Biochemist: What surface does this nanobody cover on our target, a bacterial DUF7336 domain-containing protein?
Target: MKYVYLLQHSYEYEYKGEIFDEIKIIGVFATKENAEKVIDKYNSLPGFKDHPLECFHIDKFEVDNISSWDEGFLKWEDAY
Starting binder: QVQLVESGGGSVQAGGSLRLSCAASGVIVRFSKMGWFRQAPGKQREFVAAINFGYGRTYYADSVKGRFTITRDNAKNTMYLQMDSLKPEDTAVYYCNAKRRIALFRYKSYWGQGTQVTVSS

Predicted complex (target, then binder):
């Protein structure tokens, strides 16, 4: 099985009474360890260092695998 | 701080109708999905109905199809559940749920505190 790891950073902010999300896709990595090393570096950079570590997200994906909507999106279990 | 507030619950005789409402309080929030769940005494929480923000596609549990109608008012950021032909089996605490996308493949889920619906035979 071959996997890749998506590294993102996101946080919410309020502007003029509305909640927004600032989302950054940092990269896709062959190993979780490589993504974690990037977090260690980025957490020292301007902006990133001002937010909790929990704003970094690593998500694992199997290459060539369909991970969602296995039966479409007409049933609530697949859509919600 | 975002809070979902349900309203419209109460007691009704079998065959009657109720309309539930769910609205966010505090700041303006754009939800991607909203829905209703219910929990009867001694049972697991179960899905009732949902509405997709984009298409407005609606989903219903088999037990409520044809009797319940979910709608939304985008201008008021409010979701409604019209419950017709109510049965004693519909007696439960009804919970509003809403989801906001916070990153690719990640959602923040919000729950209301619930509103009681009681249907007498």
């Amino acid at each position: 099985m071959k996997y890749v790891y998506l590294l993102q950073h996101s946080y919410e902010y309020e502007y003029k009474g509305e909640i927004f999300d600032e989302i950054k896709i940092i990269g896709v990595f062959a190993t979780k360890e490589n993504a974690e090393k990037v977090i260690d570096k980025y957490n020292s950079l301007p902006g990133f260092k001002d937010h909790p570590l929990e704003c970094f997200h690593i998500d694992k994906f199997e290459v060539d695998n369909i991970s969602s909507w296995d039966e479409g999106f007409l049933k609530w279990e697949d859509a919600y | 701080q975002v809070q979902l507030v349900e309203s419209g619950g109460g007691s009704v005789q079998a065959g009657g109708s109720l309309r539930l409402s769910c609205a966010a309080s505090g700041v303006i929030v754009r939800f991607s999905k909203m829905g209703w769940f219910r929990q009867a005494p001694g049972k697991q929480r179960e899905f009732v109905a949902a509405i997709n923000f984009g298409y407005g596609r609606t989903y219903y549990a088999d037990s409520v199809k044809g009797r319940f109608t979910i709608t939304r008012d985008n201008a008021k950021n409010t979701m409604y559940l019209q419950m017709d032909s109510l049965k004693p089996e519909d007696t439960a605490v009804y919970y509003c749920n809403a989801k906001r996308r916070i990153a690719l493949f990640r959602y923040k889920s919000y729950w209301g505190q619930g509103t009681q619906v009681t249907v007498s035979s």

Structural biologist: A stretch of strands bearing acidic and hydrophobic side chains, plus the aromatic C-terminal region. Numbering is sequential along each chain, not an antibody scheme. All structures and binding changes here are computed, not observed.

Biochemist: In the binder, CDR2's Tyr55 has no steady contact and CDR3's Arg101 grazes target Asp21. Does Y55V with R101P bind better or worse?

Structural biologist: Neither; predicted binding is about equal. Valine and proline engage just as little. The starting design remains the incumbent, our best so far.

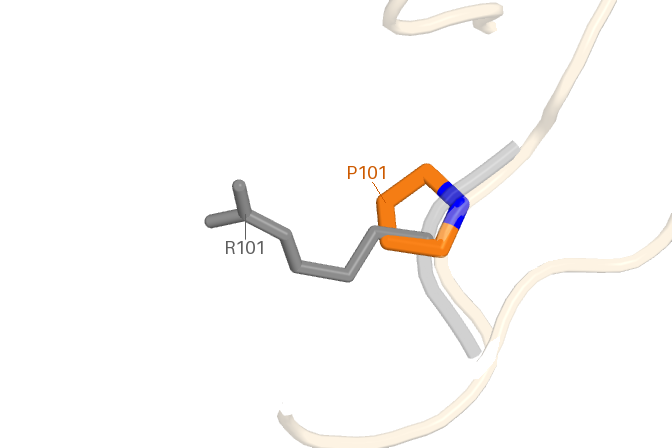
R101P, with no target residue close enough to draw; close-ups show old side chains gray, new ones orange and target residues blue. These views use one predicted model apiece and draw its polar contacts as dashes; the description keeps to bonds found in a majority of the models.

Biochemist: CDR1's Ile28 pairs backbones with target Gly17 and Ile19 and touches Glu18; CDR2's Gly54 has no steady contact. Is the I28T, G54D variant stronger or weaker?

Structural biologist: Predicted stronger, so both mutations stay. Threonine, also β-branched, keeps those contacts, while Asp54 makes none. Binder Asn52 gains a hydrogen bond to target Ala79's backbone, suggesting an indirect benefit.

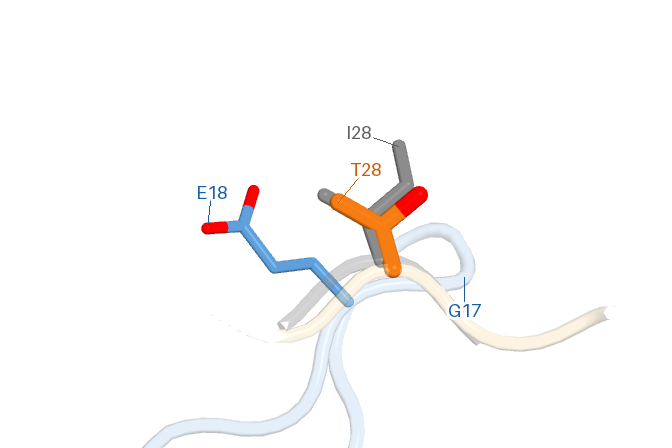
I28T beside target Gly17 and Glu18.

Biochemist: CDR2's Gly56 lacks a steady partner, and Arg101 still grazes target Asp21. Should I worry about G56D with R101P?

Structural biologist: No, predicted binding improves, making this the incumbent. Neither position gains contacts, but binder Val27 picks up target Glu14 and Glu18, and binder Tyr55 reaches target Phe73. The loops may settle differently; neither mutation is isolated.

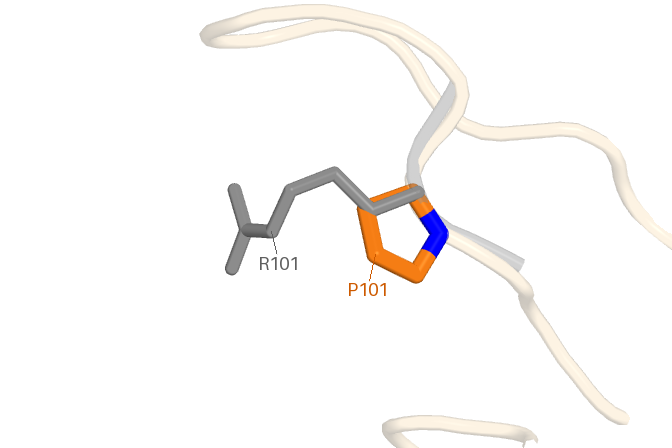
R101P, with no target residue near enough to show.

Biochemist: Val27 touches target Glu14, Glu18 and Ile19, Thr28 pairs backbones, and CDR3's Arg100 salt-bridges target Glu12 and Asp21. How would V27T, T28P and R100L change binding?

Structural biologist: They are predicted to weaken it greatly, leaving no reliable placement. Proline lacks the amide hydrogen for backbone pairing and leucine has no charge; either could be responsible.

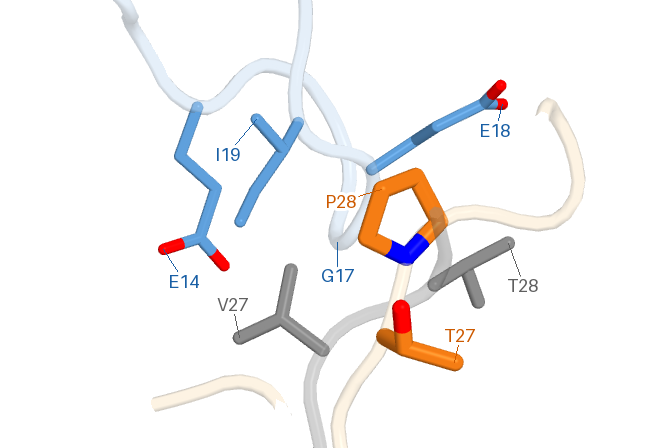
V27T and T28P, overlaid on the incumbent's pose, by target Glu14, Gly17, Glu18 and Ile19.

Biochemist: In CDR3, Ile102's backbone hydrogen-bonds to target Ser10, and Lys108 salt-bridges target Glu12. Rank I102H with K108H against the incumbent.

Structural biologist: The incumbent is predicted far stronger. The Ser10 bond survives, both histidines hydrogen-bond to target Asp21, and His108 also bonds to Glu12. Mostly neutral histidine probably cannot replace a full charge beside these acids.

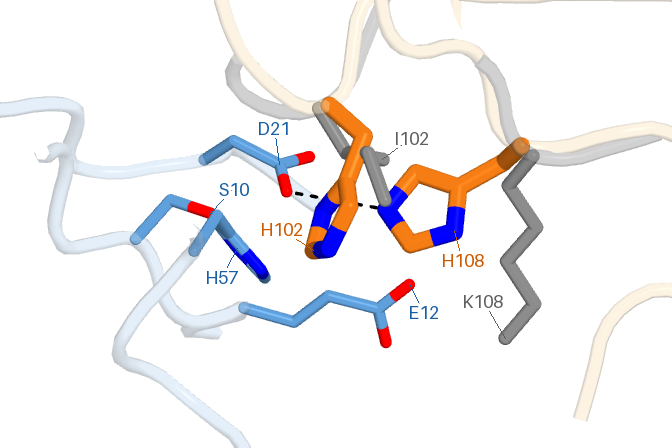
I102H and K108H among target Ser10, Glu12, Asp21 and His57.

Biochemist: Thr28 pairs backbones, CDR1's Gly35 makes a backbone hydrogen bond to target Tyr80, and Tyr55 touches target Trp69 and Phe73. Do T28S, G35F and Y55W tighten or loosen binding?

Structural biologist: Loosen it greatly, by prediction, with no dependable arrangement. Phenylalanine may fill the space glycine leaves for Tyr80, though the other mutations could contribute.

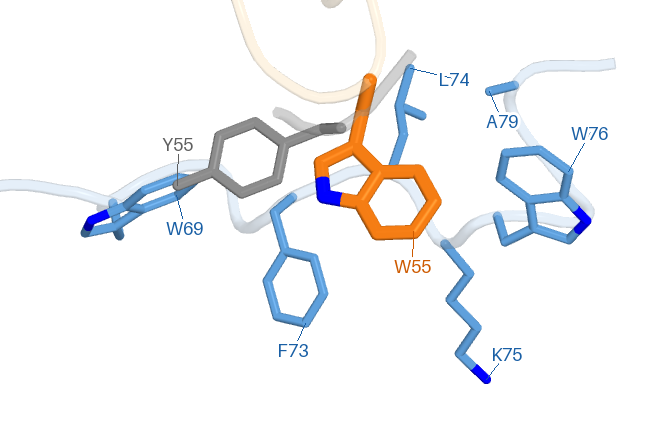
Y55W near target Trp69 and Phe73.

Biochemist: CDR2's Ala50 rests against target Tyr80. In CDR3, Ala103 skims the strands, while Leu104 touches target Ile25 and bonds through its backbone to Gln8. Are A50L, A103G and L104M better or worse?

Structural biologist: Far worse, in the model. Met104 keeps that bond and reaches target Leu6, and Gly103 hardly engages. Leu50 still meets Tyr80, but binder Gly35 and Asn97 lose their backbone bonds to it, suggesting the extra bulk displaces it.

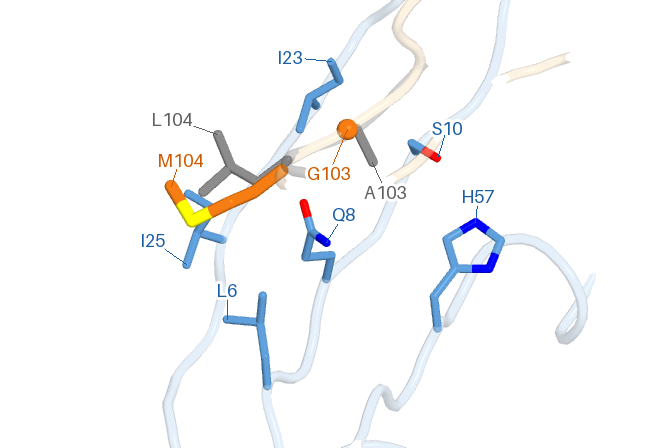
L104M and A103G by target Leu6, Gln8, Ile23 and Ile25.

Biochemist: CDR1's Lys33 bonds to target Ala79's backbone and touches Tyr80; Phe53 has no steady contact, and Pro101 hardly any. Would K33Y, F53L and P101R make a stronger or weaker candidate?

Structural biologist: Much weaker, the prediction says. Tyr33 loses lysine's contacts, and binder Gly35 releases Tyr80. Leu53 and Arg101 remain peripheral, so I suspect the loss of lysine's slender hydrogen-bond donor.

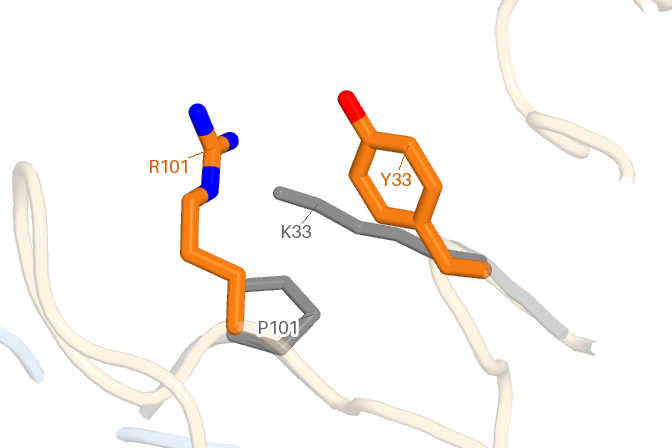
K33Y and P101R, with the incumbent overlaid on the variant's pose and no target residue close enough to draw.

Biochemist: Gly35 holds target Tyr80, and Lys108 pairs with target Glu12. Might G35L with K108M wreck binding?

Structural biologist: Yes, it is predicted to worsen sharply. Leu35 loses its contact, Met108 only brushes Glu12, and binder Lys33 releases target Ala79. Crowding at 35 and lost charge at 108 both fit the earlier variants.

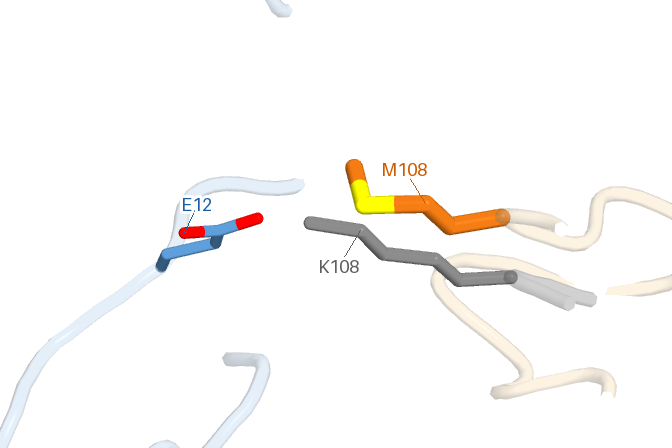
K108M beside target Glu12.

Biochemist: CDR3's Asn97 hydrogen-bonds to target Tyr80, Arg100 bridges the target's acids, and Ala103 skims its strands. What would N97Y, R100P and A103S do?

Structural biologist: Weaken predicted binding severely; no convincing complex emerges. Tyrosine may crowd Tyr80, while proline removes a charge and constrains the loop.

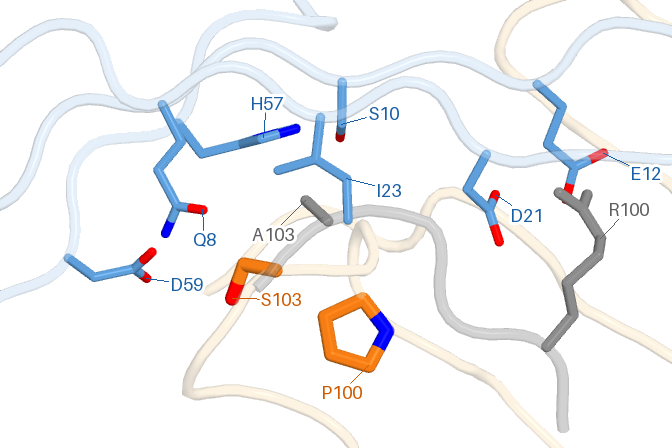
A103S and R100P near target Ser10, Glu12, Asp21 and Ile23.

Biochemist: CDR1's Met34 grazes target Tyr80, Tyr55 touches target Trp69 and Phe73, and CDR3's Phe105 lies against target Leu6 and Phe61. Which binds more strongly, the M34I, Y55V, F105W variant or the incumbent?

Structural biologist: The variant, by prediction, so all three carry forward. Ile34 stays marginal, Val55 keeps only Phe73, and Trp105 retains both partners. The larger ring may cover that hydrophobic patch better, but cannot be credited alone.

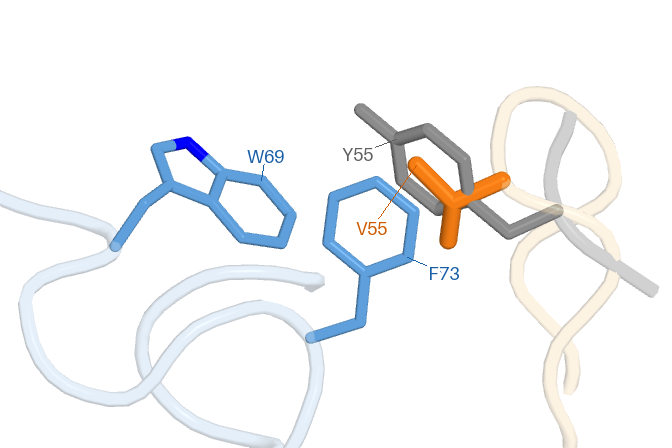
Y55V near target Trp69 and Phe73.

Biochemist: CDR2's Tyr59 bonds to target Phe73's backbone and touches Leu74, Lys75, Trp76 and Ala79. Ala103 skims the strands; CDR3's Arg106 touches target His57 and salt-bridges Asp59. Do Y59F, A103T and R106Y tighten or loosen things?

Structural biologist: Predicted binding loosens drastically, and placement becomes uncertain. Losing tyrosine's hydroxyl or arginine's charge could explain it, as could bulk at 103.

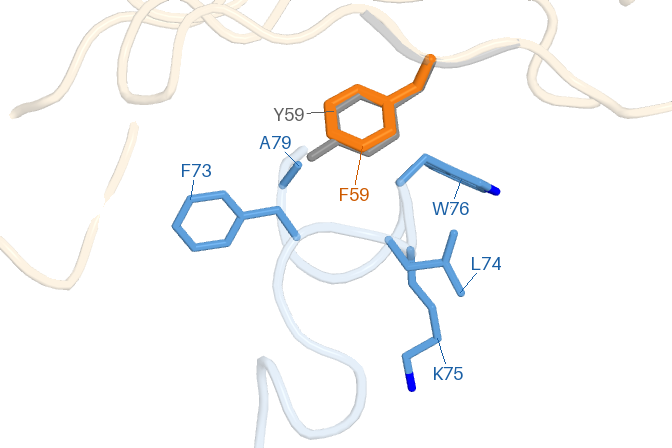
Y59F, overlaid on the incumbent's pose, by target Phe73, Leu74, Lys75, Trp76 and Ala79.

Biochemist: CDR2's Arg57 leans on target Phe73, and Ala103 lightly meets target Gln8, Ser10, Ile23 and His57. Tell me whether R57H with A103P is better or worse.

Structural biologist: Far worse, as computed, with no trustworthy docking. Proline might distort the backbone between binder Ile102 and Leu104, both hydrogen-bonded to the target; histidine might not reach Phe73.

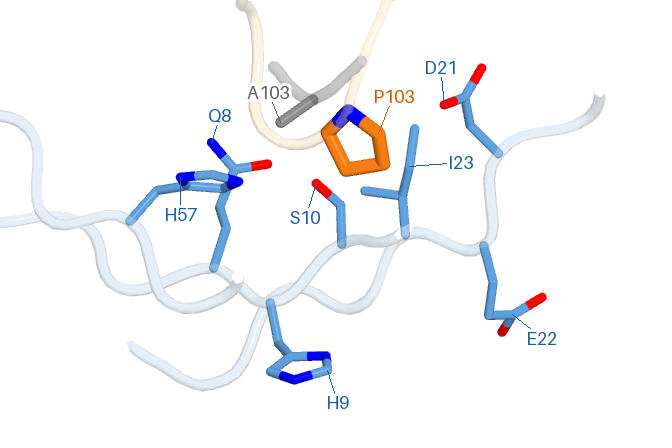
A103P, overlaid on the incumbent's pose, near target Gln8, Ser10, Ile23 and His57.

Biochemist: Tyr59 lies along the target's C-terminal region, and CDR3's Ala98 grazes target Tyr80. Is Y59N with A98G stronger or weaker?

Structural biologist: Much weaker, predictions suggest. Neither new residue holds a contact, and binder Phe47 loses target Trp76. Together with Y59F, this hints that both ring and hydroxyl matter, though neither mutation comes alone.

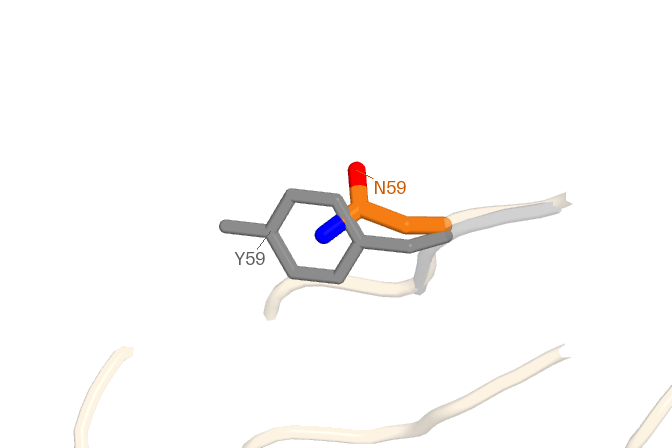
Y59N, with the incumbent overlaid on the variant's pose and no target residue close enough to draw.

Biochemist: Asn52 bonds to target Ala79, Asn97 to target Tyr80, and Arg100 to the target's acids. Should N52T, N97Y and R100P worry me?

Structural biologist: Yes, predicted binding falls steeply, without a credible bound arrangement. N97Y and R100P recur together, so their likely disruption of polar contacts obscures any effect of threonine.

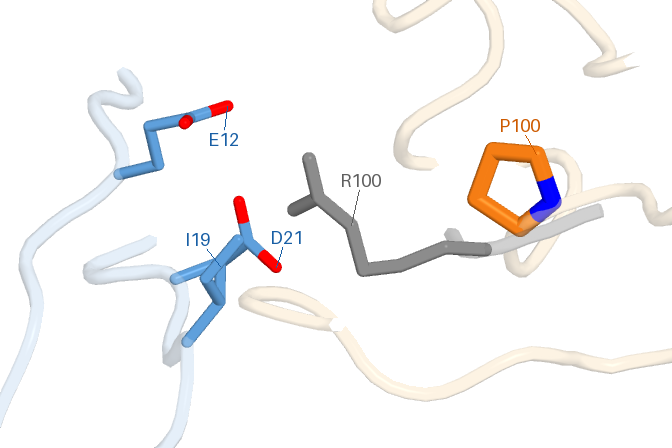
R100P, overlaid on the incumbent's pose, near target Glu12, Ile19 and Asp21.

Biochemist: Lys33 holds target Ala79 and Tyr80, Ile34 grazes Tyr80, and Arg57 meets target Phe73. How would K33P, I34M and R57K affect the interaction?

Structural biologist: The model has it greatly weakened and cannot place the binder reliably. Methionine is tolerated in earlier incumbents, so suspicion falls on proline, which cannot donate lysine's hydrogen bond, or on losing Arg57.

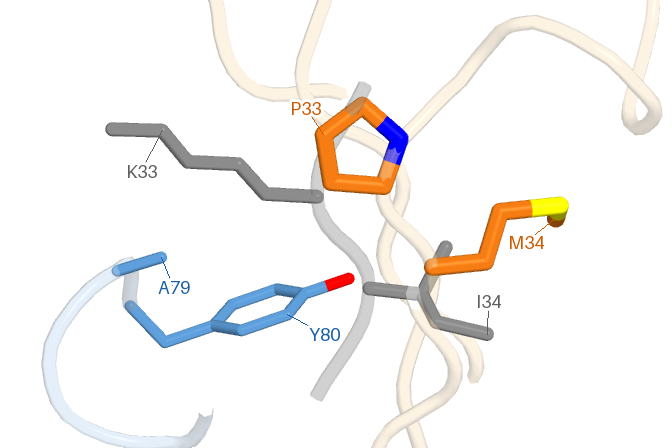
K33P and I34M by target Ala79 and Tyr80.

Biochemist: Arg100 bridges target Glu12 and Asp21 and touches Ile19; Ile102's backbone bonds to target Ser10. Rank R100Y with I102S against the incumbent.

Structural biologist: The incumbent is predicted far stronger; the variant has no well-defined placement. Every replacement of Arg100 accompanies such a loss, implicating its charge, though always alongside other mutations.

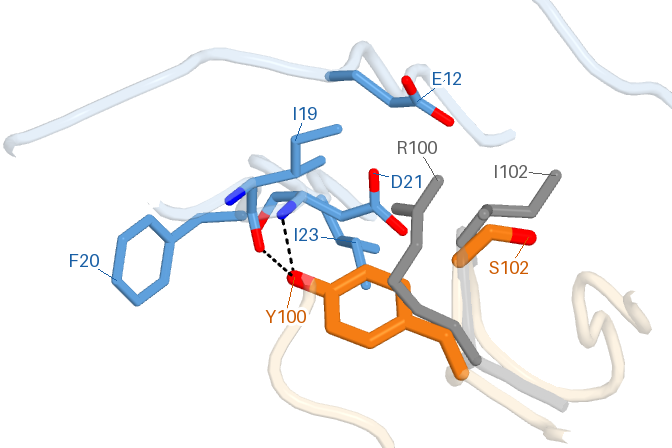
R100Y and I102S near target Glu12, Ile19, Asp21 and Ile23.

Biochemist: Which design is best overall?

Structural biologist: The one carrying I28T, M34I, G54D, Y55V, G56D, R101P and F105W. Its modelled interface is confident, and its predicted binding far exceeds the starting design's.
Final binder: QVQLVESGGGSVQAGGSLRLSCAASGVTVRFSKIGWFRQAPGKQREFVAAINFDVDRTYYADSVKGRFTITRDNAKNTMYLQMDSLKPEDTAVYYCNAKRPIALWRYKSYWGQGTQVTVSS

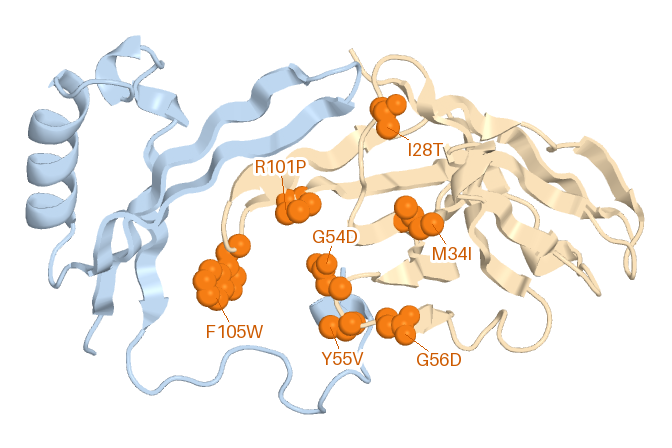
The final complex, with the target pale blue, the binder pale orange and side chains differing from the start as orange spheres.

Biochemist: What does this target want from a binder?

Structural biologist: Predictions favor positive charge at binder 100, 106 and 108, facing target Glu12, Asp21 and Asp59. Around target Ala79 and Tyr80, they favor small Gly35 and Ala50, with hydrogen bonds from binder Lys33, Asn52 and Asn97. Binder Tyr59 supplies a ring and hydroxyl beside target Phe73, and an aromatic at 105 covers target Leu6 and Phe61.

They also favor preserving backbone hydrogen bonds at binder 28, 102 and 104, and keeping Ala103. They disfavor crowding Tyr80, removing those charges, or placing proline at 28, 33, 100 or 103, although it suits 101. Since the mutations come in groups, each preference remains an inference.